# Side-chain swaps in a nanobody against Death on curing protein

The target is Death on curing protein from Carnobacteriaceae, possibly just one domain of it.

Target sequence: MIHYLTEKELVAINYTLIKQISPTEDFGVKDPSALKAVVAQPRQNTFGAELYPTIYDKAAILFEMIINKHCFYNGNKRTAVMGLYVFLRKNKIQLVVSNKEIADYSVHVAVQKGKHRLTNEEIAKWIEINSQKIK

Starting nanobody, numbered sequentially along the chain: EVQLVESGGGLVQAGGSLRLSCAASGFSVGDWINYWYRQAPGKEREWVAAIKRTGSTFYADSVKGRFTISRDNSKNTVYLQMNSLKPEDTAVYYCNVVELIDIDHYKRYWGQGTQVTVSS

Every structure here was computed, and every verdict on binding comes from those predictions rather than from measurement.

## Valine in place of Phe58

The binder's Phe58, in CDR2, rested against the target's Tyr105, His108 and Trp126. The binder bearing valine was predicted to stick far better than the starting design and became the template, the base for further swaps.

Val58 touched only His108, but the binder's Tyr35 and Glu46 gained hydrogen bonds to the target's Gln112 and His116, respectively. Perhaps the smaller side chain let its neighbors settle.

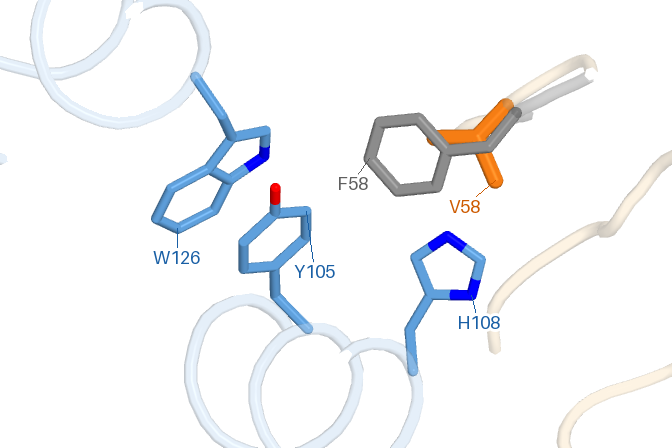
Valine for Phe58 near target Tyr105, His108 and Trp126, with the old side chain gray, the new one orange and target residues blue. Here and below, any dashes link polar atoms that lie close in one sampled model; the description keeps to bonds found in a majority of the models.

## Alanine in place of Ser56

Ser56, in CDR2, hydrogen-bonded to the target's Glu101. The alanine variant's predicted binding was worse than the template's.

Alanine only grazed Glu101, probably because it has no hydroxyl to offer the carboxylate. The Glu46 bond to target His116 also disappeared.

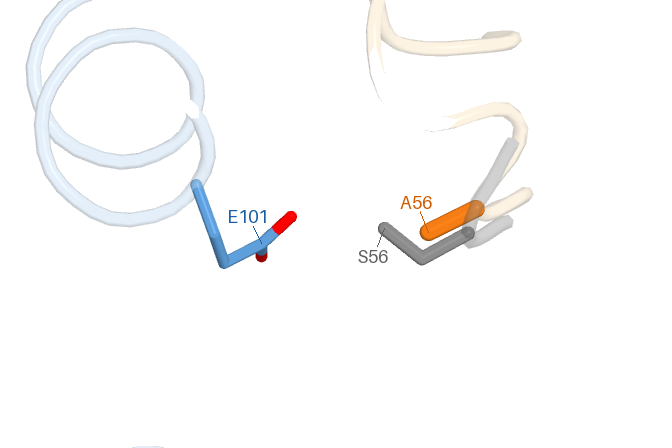
Alanine for Ser56 beside target Glu101.

## Lysine in place of Arg53

Arg53, in CDR2, lay against the target's Lys100 and held its Asp104 through a salt bridge and a backbone hydrogen bond. The computed outcome of lysine was a large loss of binding.

No reliable pose emerged. Positive charge alone apparently could not replace arginine's broad, hydrogen-bonding tip.

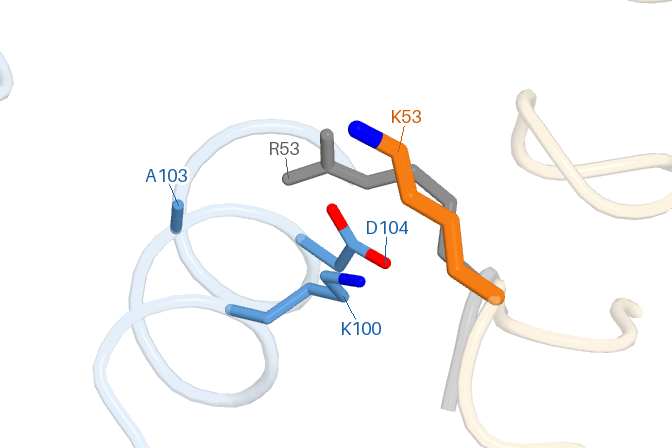
Lysine for Arg53, overlaid on the template's pose near target Lys100, Ala103 and Asp104.

## Tryptophan in place of Arg108

The binder's Arg108, in CDR3, touched the target's Val111 and hydrogen-bonded to its backbone. With tryptophan, the binder was expected to hold on less well than the template.

The ring still met Val111 but lacked the hydrogen bond. Binder Trp47 gained a bond to target Gln112, while Tyr35 lost its hold on that residue and Val111, suggesting that the bulk disturbed nearby contacts.

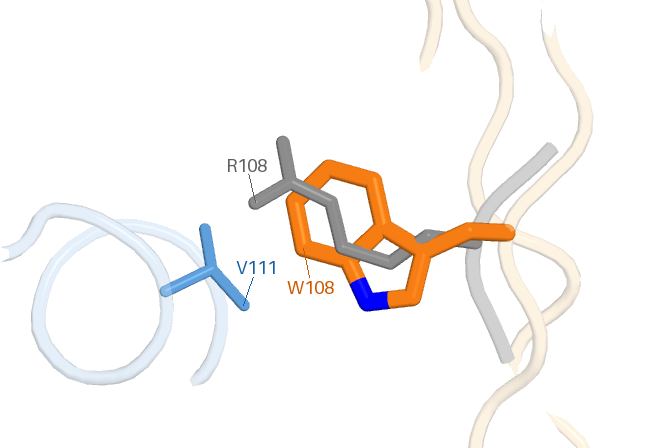
Tryptophan for Arg108 beside target Val111.

## Valine in place of Ile33, histidine in place of Tyr35

In CDR1, Ile33 contacted the target's Asp104 and Val107, while Tyr35 covered His108 and Val111 and hydrogen-bonded to His108 and Gln112. Modelled binding of this variant was judged far worse.

It had no dependable pose. Both replacements are smaller and may have left gaps, but their effects cannot be separated.

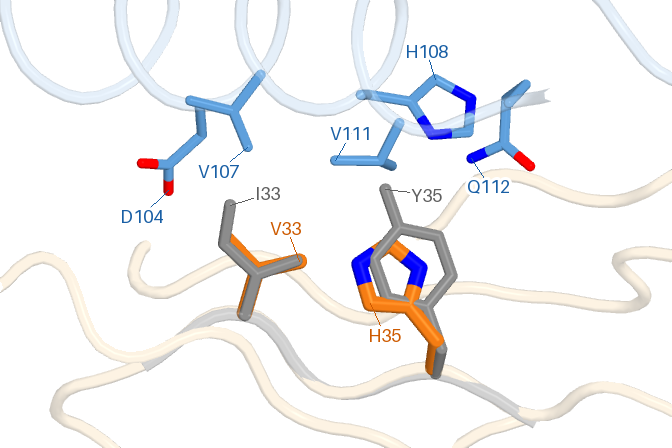
Valine for Ile33 and histidine for Tyr35, overlaid on the template's pose near target Asp104, Val107, His108, Val111 and Gln112.

## Tyrosine in place of Arg53, threonine in place of Val98

Arg53 paired with the target's Asp104, whereas Val98, in CDR3, only brushed its Val107. These swaps brought a steep drop in predicted binding.

The binder could not be placed with confidence. Losing the salt bridge is a plausible cause, though threonine was never tried alone.

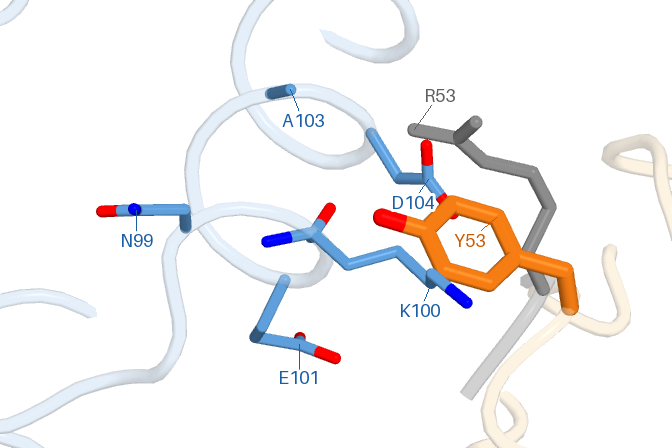
Tyrosine for Arg53, overlaid on the template's pose near target Lys100, Glu101 and Asp104.

## Phenylalanine in place of Lys52

Lys52, in CDR2, formed a salt bridge with the target's Glu101 and touched its Asp104. The binder bearing phenylalanine was predicted to stick far better, and it became the template.

The ring nestled against target Asp104, Tyr105 and His108. Filling this partly aromatic patch of helix was probably worth more than the salt bridge.

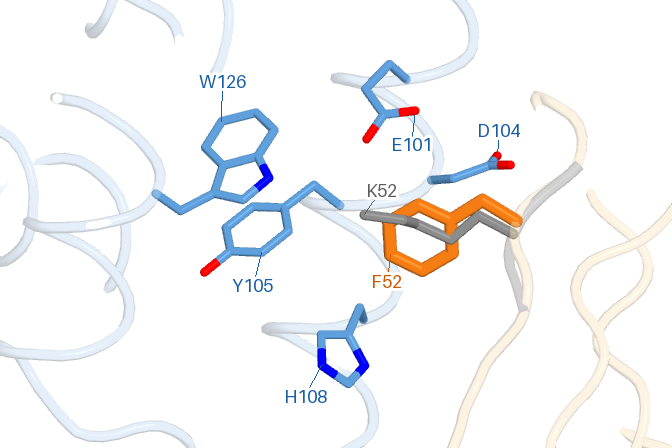
Phenylalanine for Lys52 among target Glu101, Asp104, Tyr105, His108 and Trp126.

## Glutamine in place of Arg108

In the new template, Arg108 simply leaned on the target's Val111. The glutamine variant's computed binding was about equivalent, so the template stayed.

Glutamine scarcely reached Val111, and binder Tyr35 lost its bond to target Gln112. Arginine's charge seemed dispensable here.

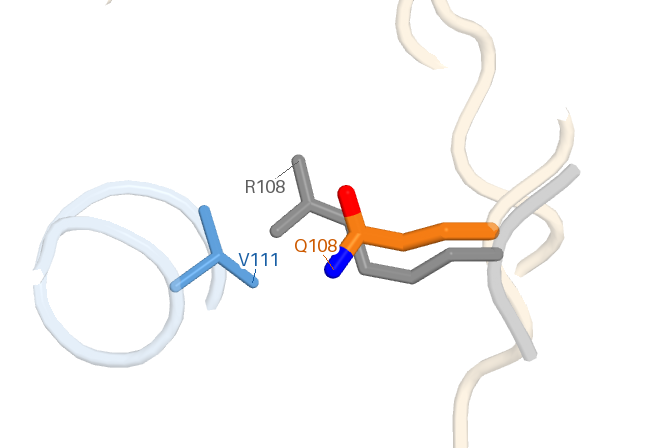
Glutamine for Arg108 beside target Val111.

## Leucine in place of Phe52

Phe52 sat against the target's Asp104, Tyr105 and His108. The modelled outcome of leucine was a loss of binding.

Leucine kept only the Asp104 contact. Being hydrophobic was apparently not enough without the ring's reach and flat face.

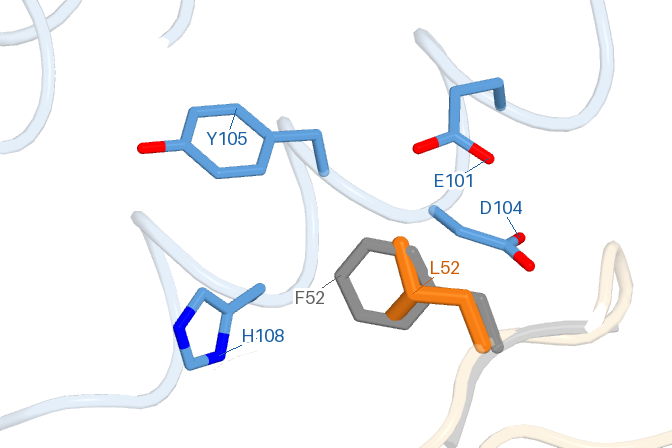
Leucine for Phe52 among target Glu101, Asp104, Tyr105 and His108.

## Lysine in place of Arg53, alongside Phe52

Arg53 still gripped the target's Asp104. The binder bearing lysine was predicted to stick worse than the template.

This time a pose held, perhaps steadied by Phe52, and lysine kept both the salt bridge and the backbone bond. Binder Tyr106 lost touch with target Lys77, but the contacts do not clearly explain the decline.

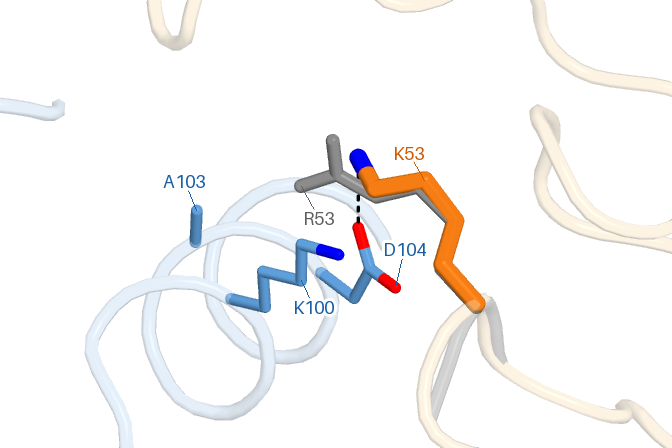
Lysine for Arg53 near target Lys100, Ala103 and Asp104.

## Histidine in place of Phe52, glutamine in place of Tyr106

Phe52 covered the target's Asp104, Tyr105 and His108, and Tyr106, in CDR3, met its Lys77, Val107 and Val111. This variant's computed binding was far worse.

No trustworthy pose was found. Both swaps traded a large ring for something smaller and more polar, and either could have mattered.

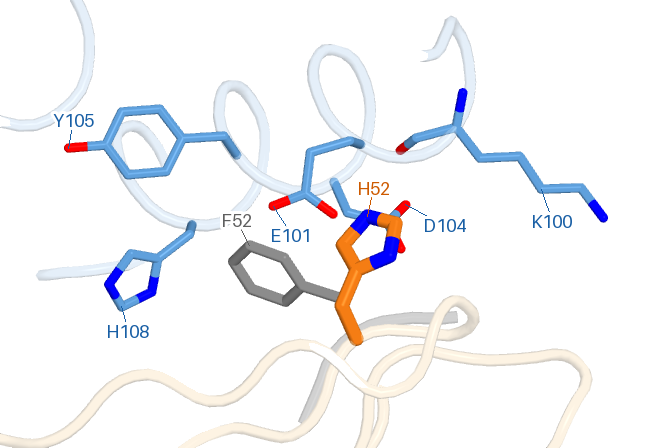
Histidine for Phe52, overlaid on the template's pose near target Glu101, Asp104, Tyr105 and His108.

## Histidine in place of Tyr106

Tyr106 spanned the target's Lys77, Val107 and Val111. Histidine produced no real change in predicted binding and was not kept.

It touched only Val111, while binder Asp102 gained a salt bridge to target Arg78, possibly making up the difference.

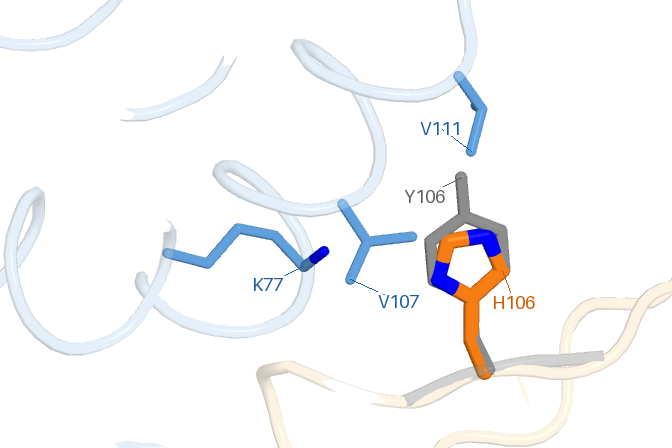
Histidine for Tyr106 near target Lys77, Val107 and Val111.

## Valine in place of Ser56

Ser56 still donated its hydrogen bond to the target's Glu101. The binder bearing valine was expected to stick less well than the template.

Valine pressed against Glu101 without bonding, and binder Thr54 lost its own bond to that residue. As with alanine, the missing hydroxyl was the likely problem.

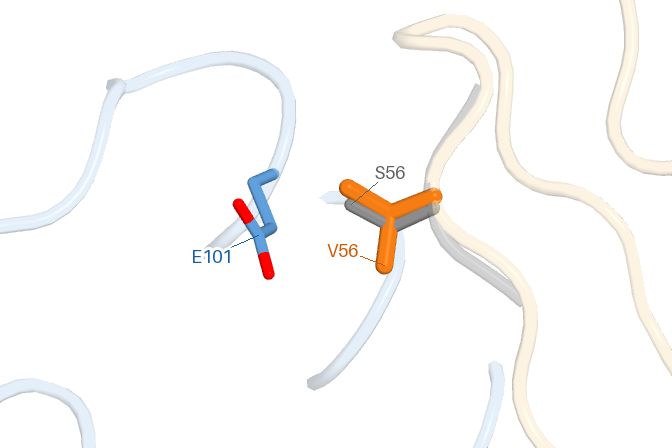
Valine for Ser56 beside target Glu101.

## Phenylalanine in place of Val58, glutamate in place of Asp104

Val58 touched the target's His108. The binder's Asp104, in CDR3, hydrogen-bonded to the backbone of target Asn76, Lys77 and Arg78 and formed a salt bridge with Arg78. The variant's modelled binding was judged better, making it the template.

Phe58 returned to target Tyr105 and Trp126, while Glu104 kept the backbone bonds without the salt bridge. Neither swap can take sole credit, although the best size at position 58 may depend on what occupies 52.

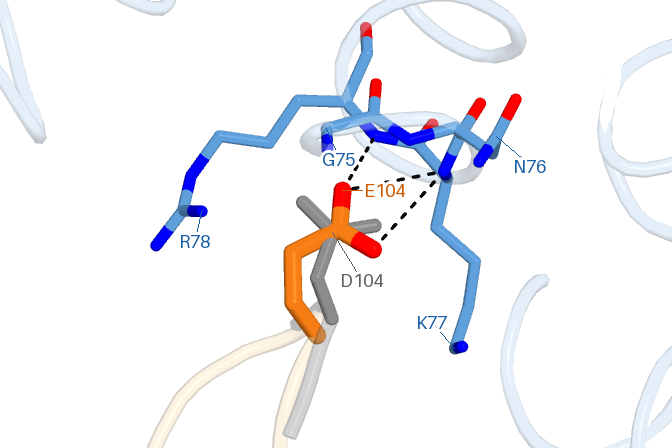
Glutamate for binder Asp104 beside target Gly75, Asn76, Lys77 and Arg78.

## Glutamate in place of Phe52

Phe52 now contacted the target's Glu101, Asp104, Tyr105 and His108. The computed outcome of glutamate was a large loss of binding.

It hydrogen-bonded to the Tyr105 backbone but sat close to the acidic Glu101 and Asp104. Repulsion probably compounded the loss of the ring.

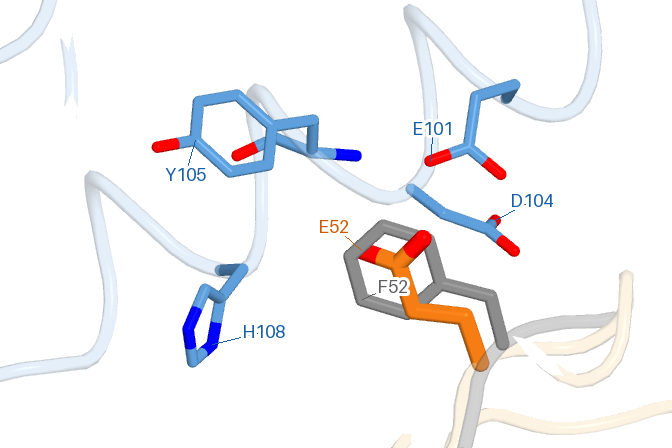
Glutamate for Phe52 among target Glu101, Asp104, Tyr105 and His108.

## Lysine in place of Glu104

Glu104 lay against the target's Gly75 and bonded to the backbone from Asn76 to Arg78. The binder bearing lysine was predicted to stick worse than the template.

Lysine instead formed a salt bridge with target Glu25 and a hydrogen bond with Asn74. The abandoned site, at the start of a helix, probably presents backbone NH groups that suit a carboxylate.

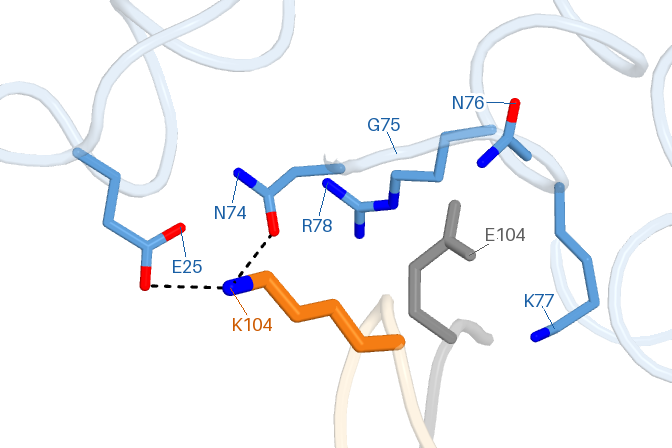
Lysine for Glu104 near target Glu25 and the stretch from Asn74 to Arg78.

## Tyrosine in place of His105

The binder's His105, in CDR3, only skimmed the target's Glu25. The tyrosine variant's predicted binding was about equivalent, and the template stayed.

Tyrosine made no lasting contact, suggesting that this position contributes little.

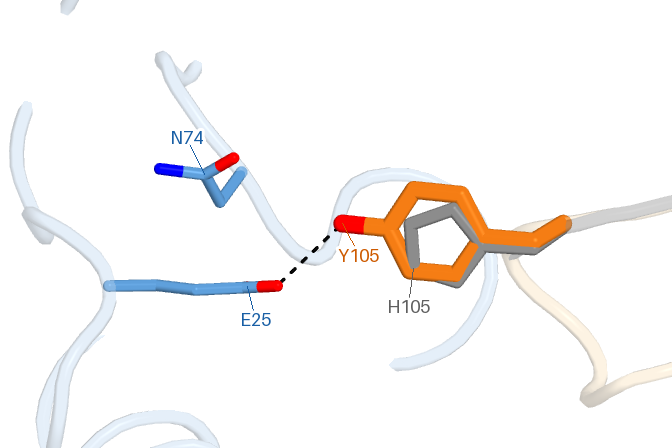
Tyrosine for binder His105 near target Glu25 and Asn74.

## What this target wants

The best design carried phenylalanine in place of Lys52 and glutamate in place of Asp104, with position 58 back at phenylalanine. It had a confidently modelled interface and was predicted to bind far better than the start.

Final sequence: EVQLVESGGGLVQAGGSLRLSCAASGFSVGDWINYWYRQAPGKEREWVAAIFRTGSTFYADSVKGRFTISRDNSKNTVYLQMNSLKPEDTAVYYCNVVELIDIEHYKRYWGQGTQVTVSS

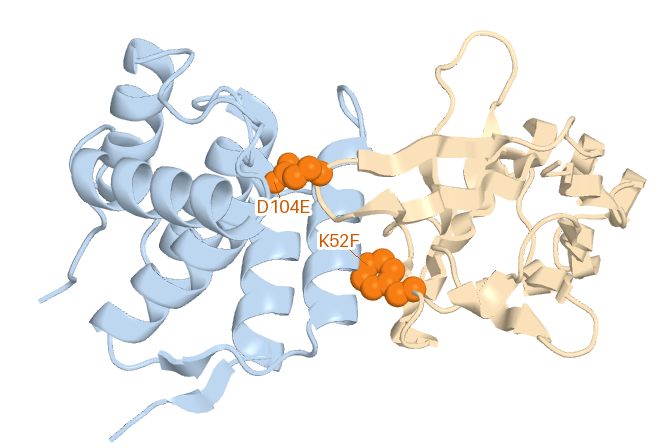
The final complex, with the target pale blue, the binder pale orange and side chains that differ from the start as orange spheres.

The predictions favor a CDR2 fitted to the target helix running from Lys100 to His108: phenylalanine at 52 against Tyr105 and His108, arginine at 53 for Asp104, and a hydroxyl at 56 for Glu101. In CDR3, they favor an acidic residue at 104, facing the target backbone from Asn76 to Arg78.

The binder's Ile33 and Tyr35 look worth keeping, though they were only changed together. Valine and phenylalanine each appeared in improved designs at 58. Binder positions 105, 106 and 108 tolerated tyrosine, histidine and glutamine, respectively, without a predicted gain.

The predictions argue against an acid or leucine at binder position 52, lysine at 53 or 104, a nonpolar side chain at 56, and tryptophan at 108.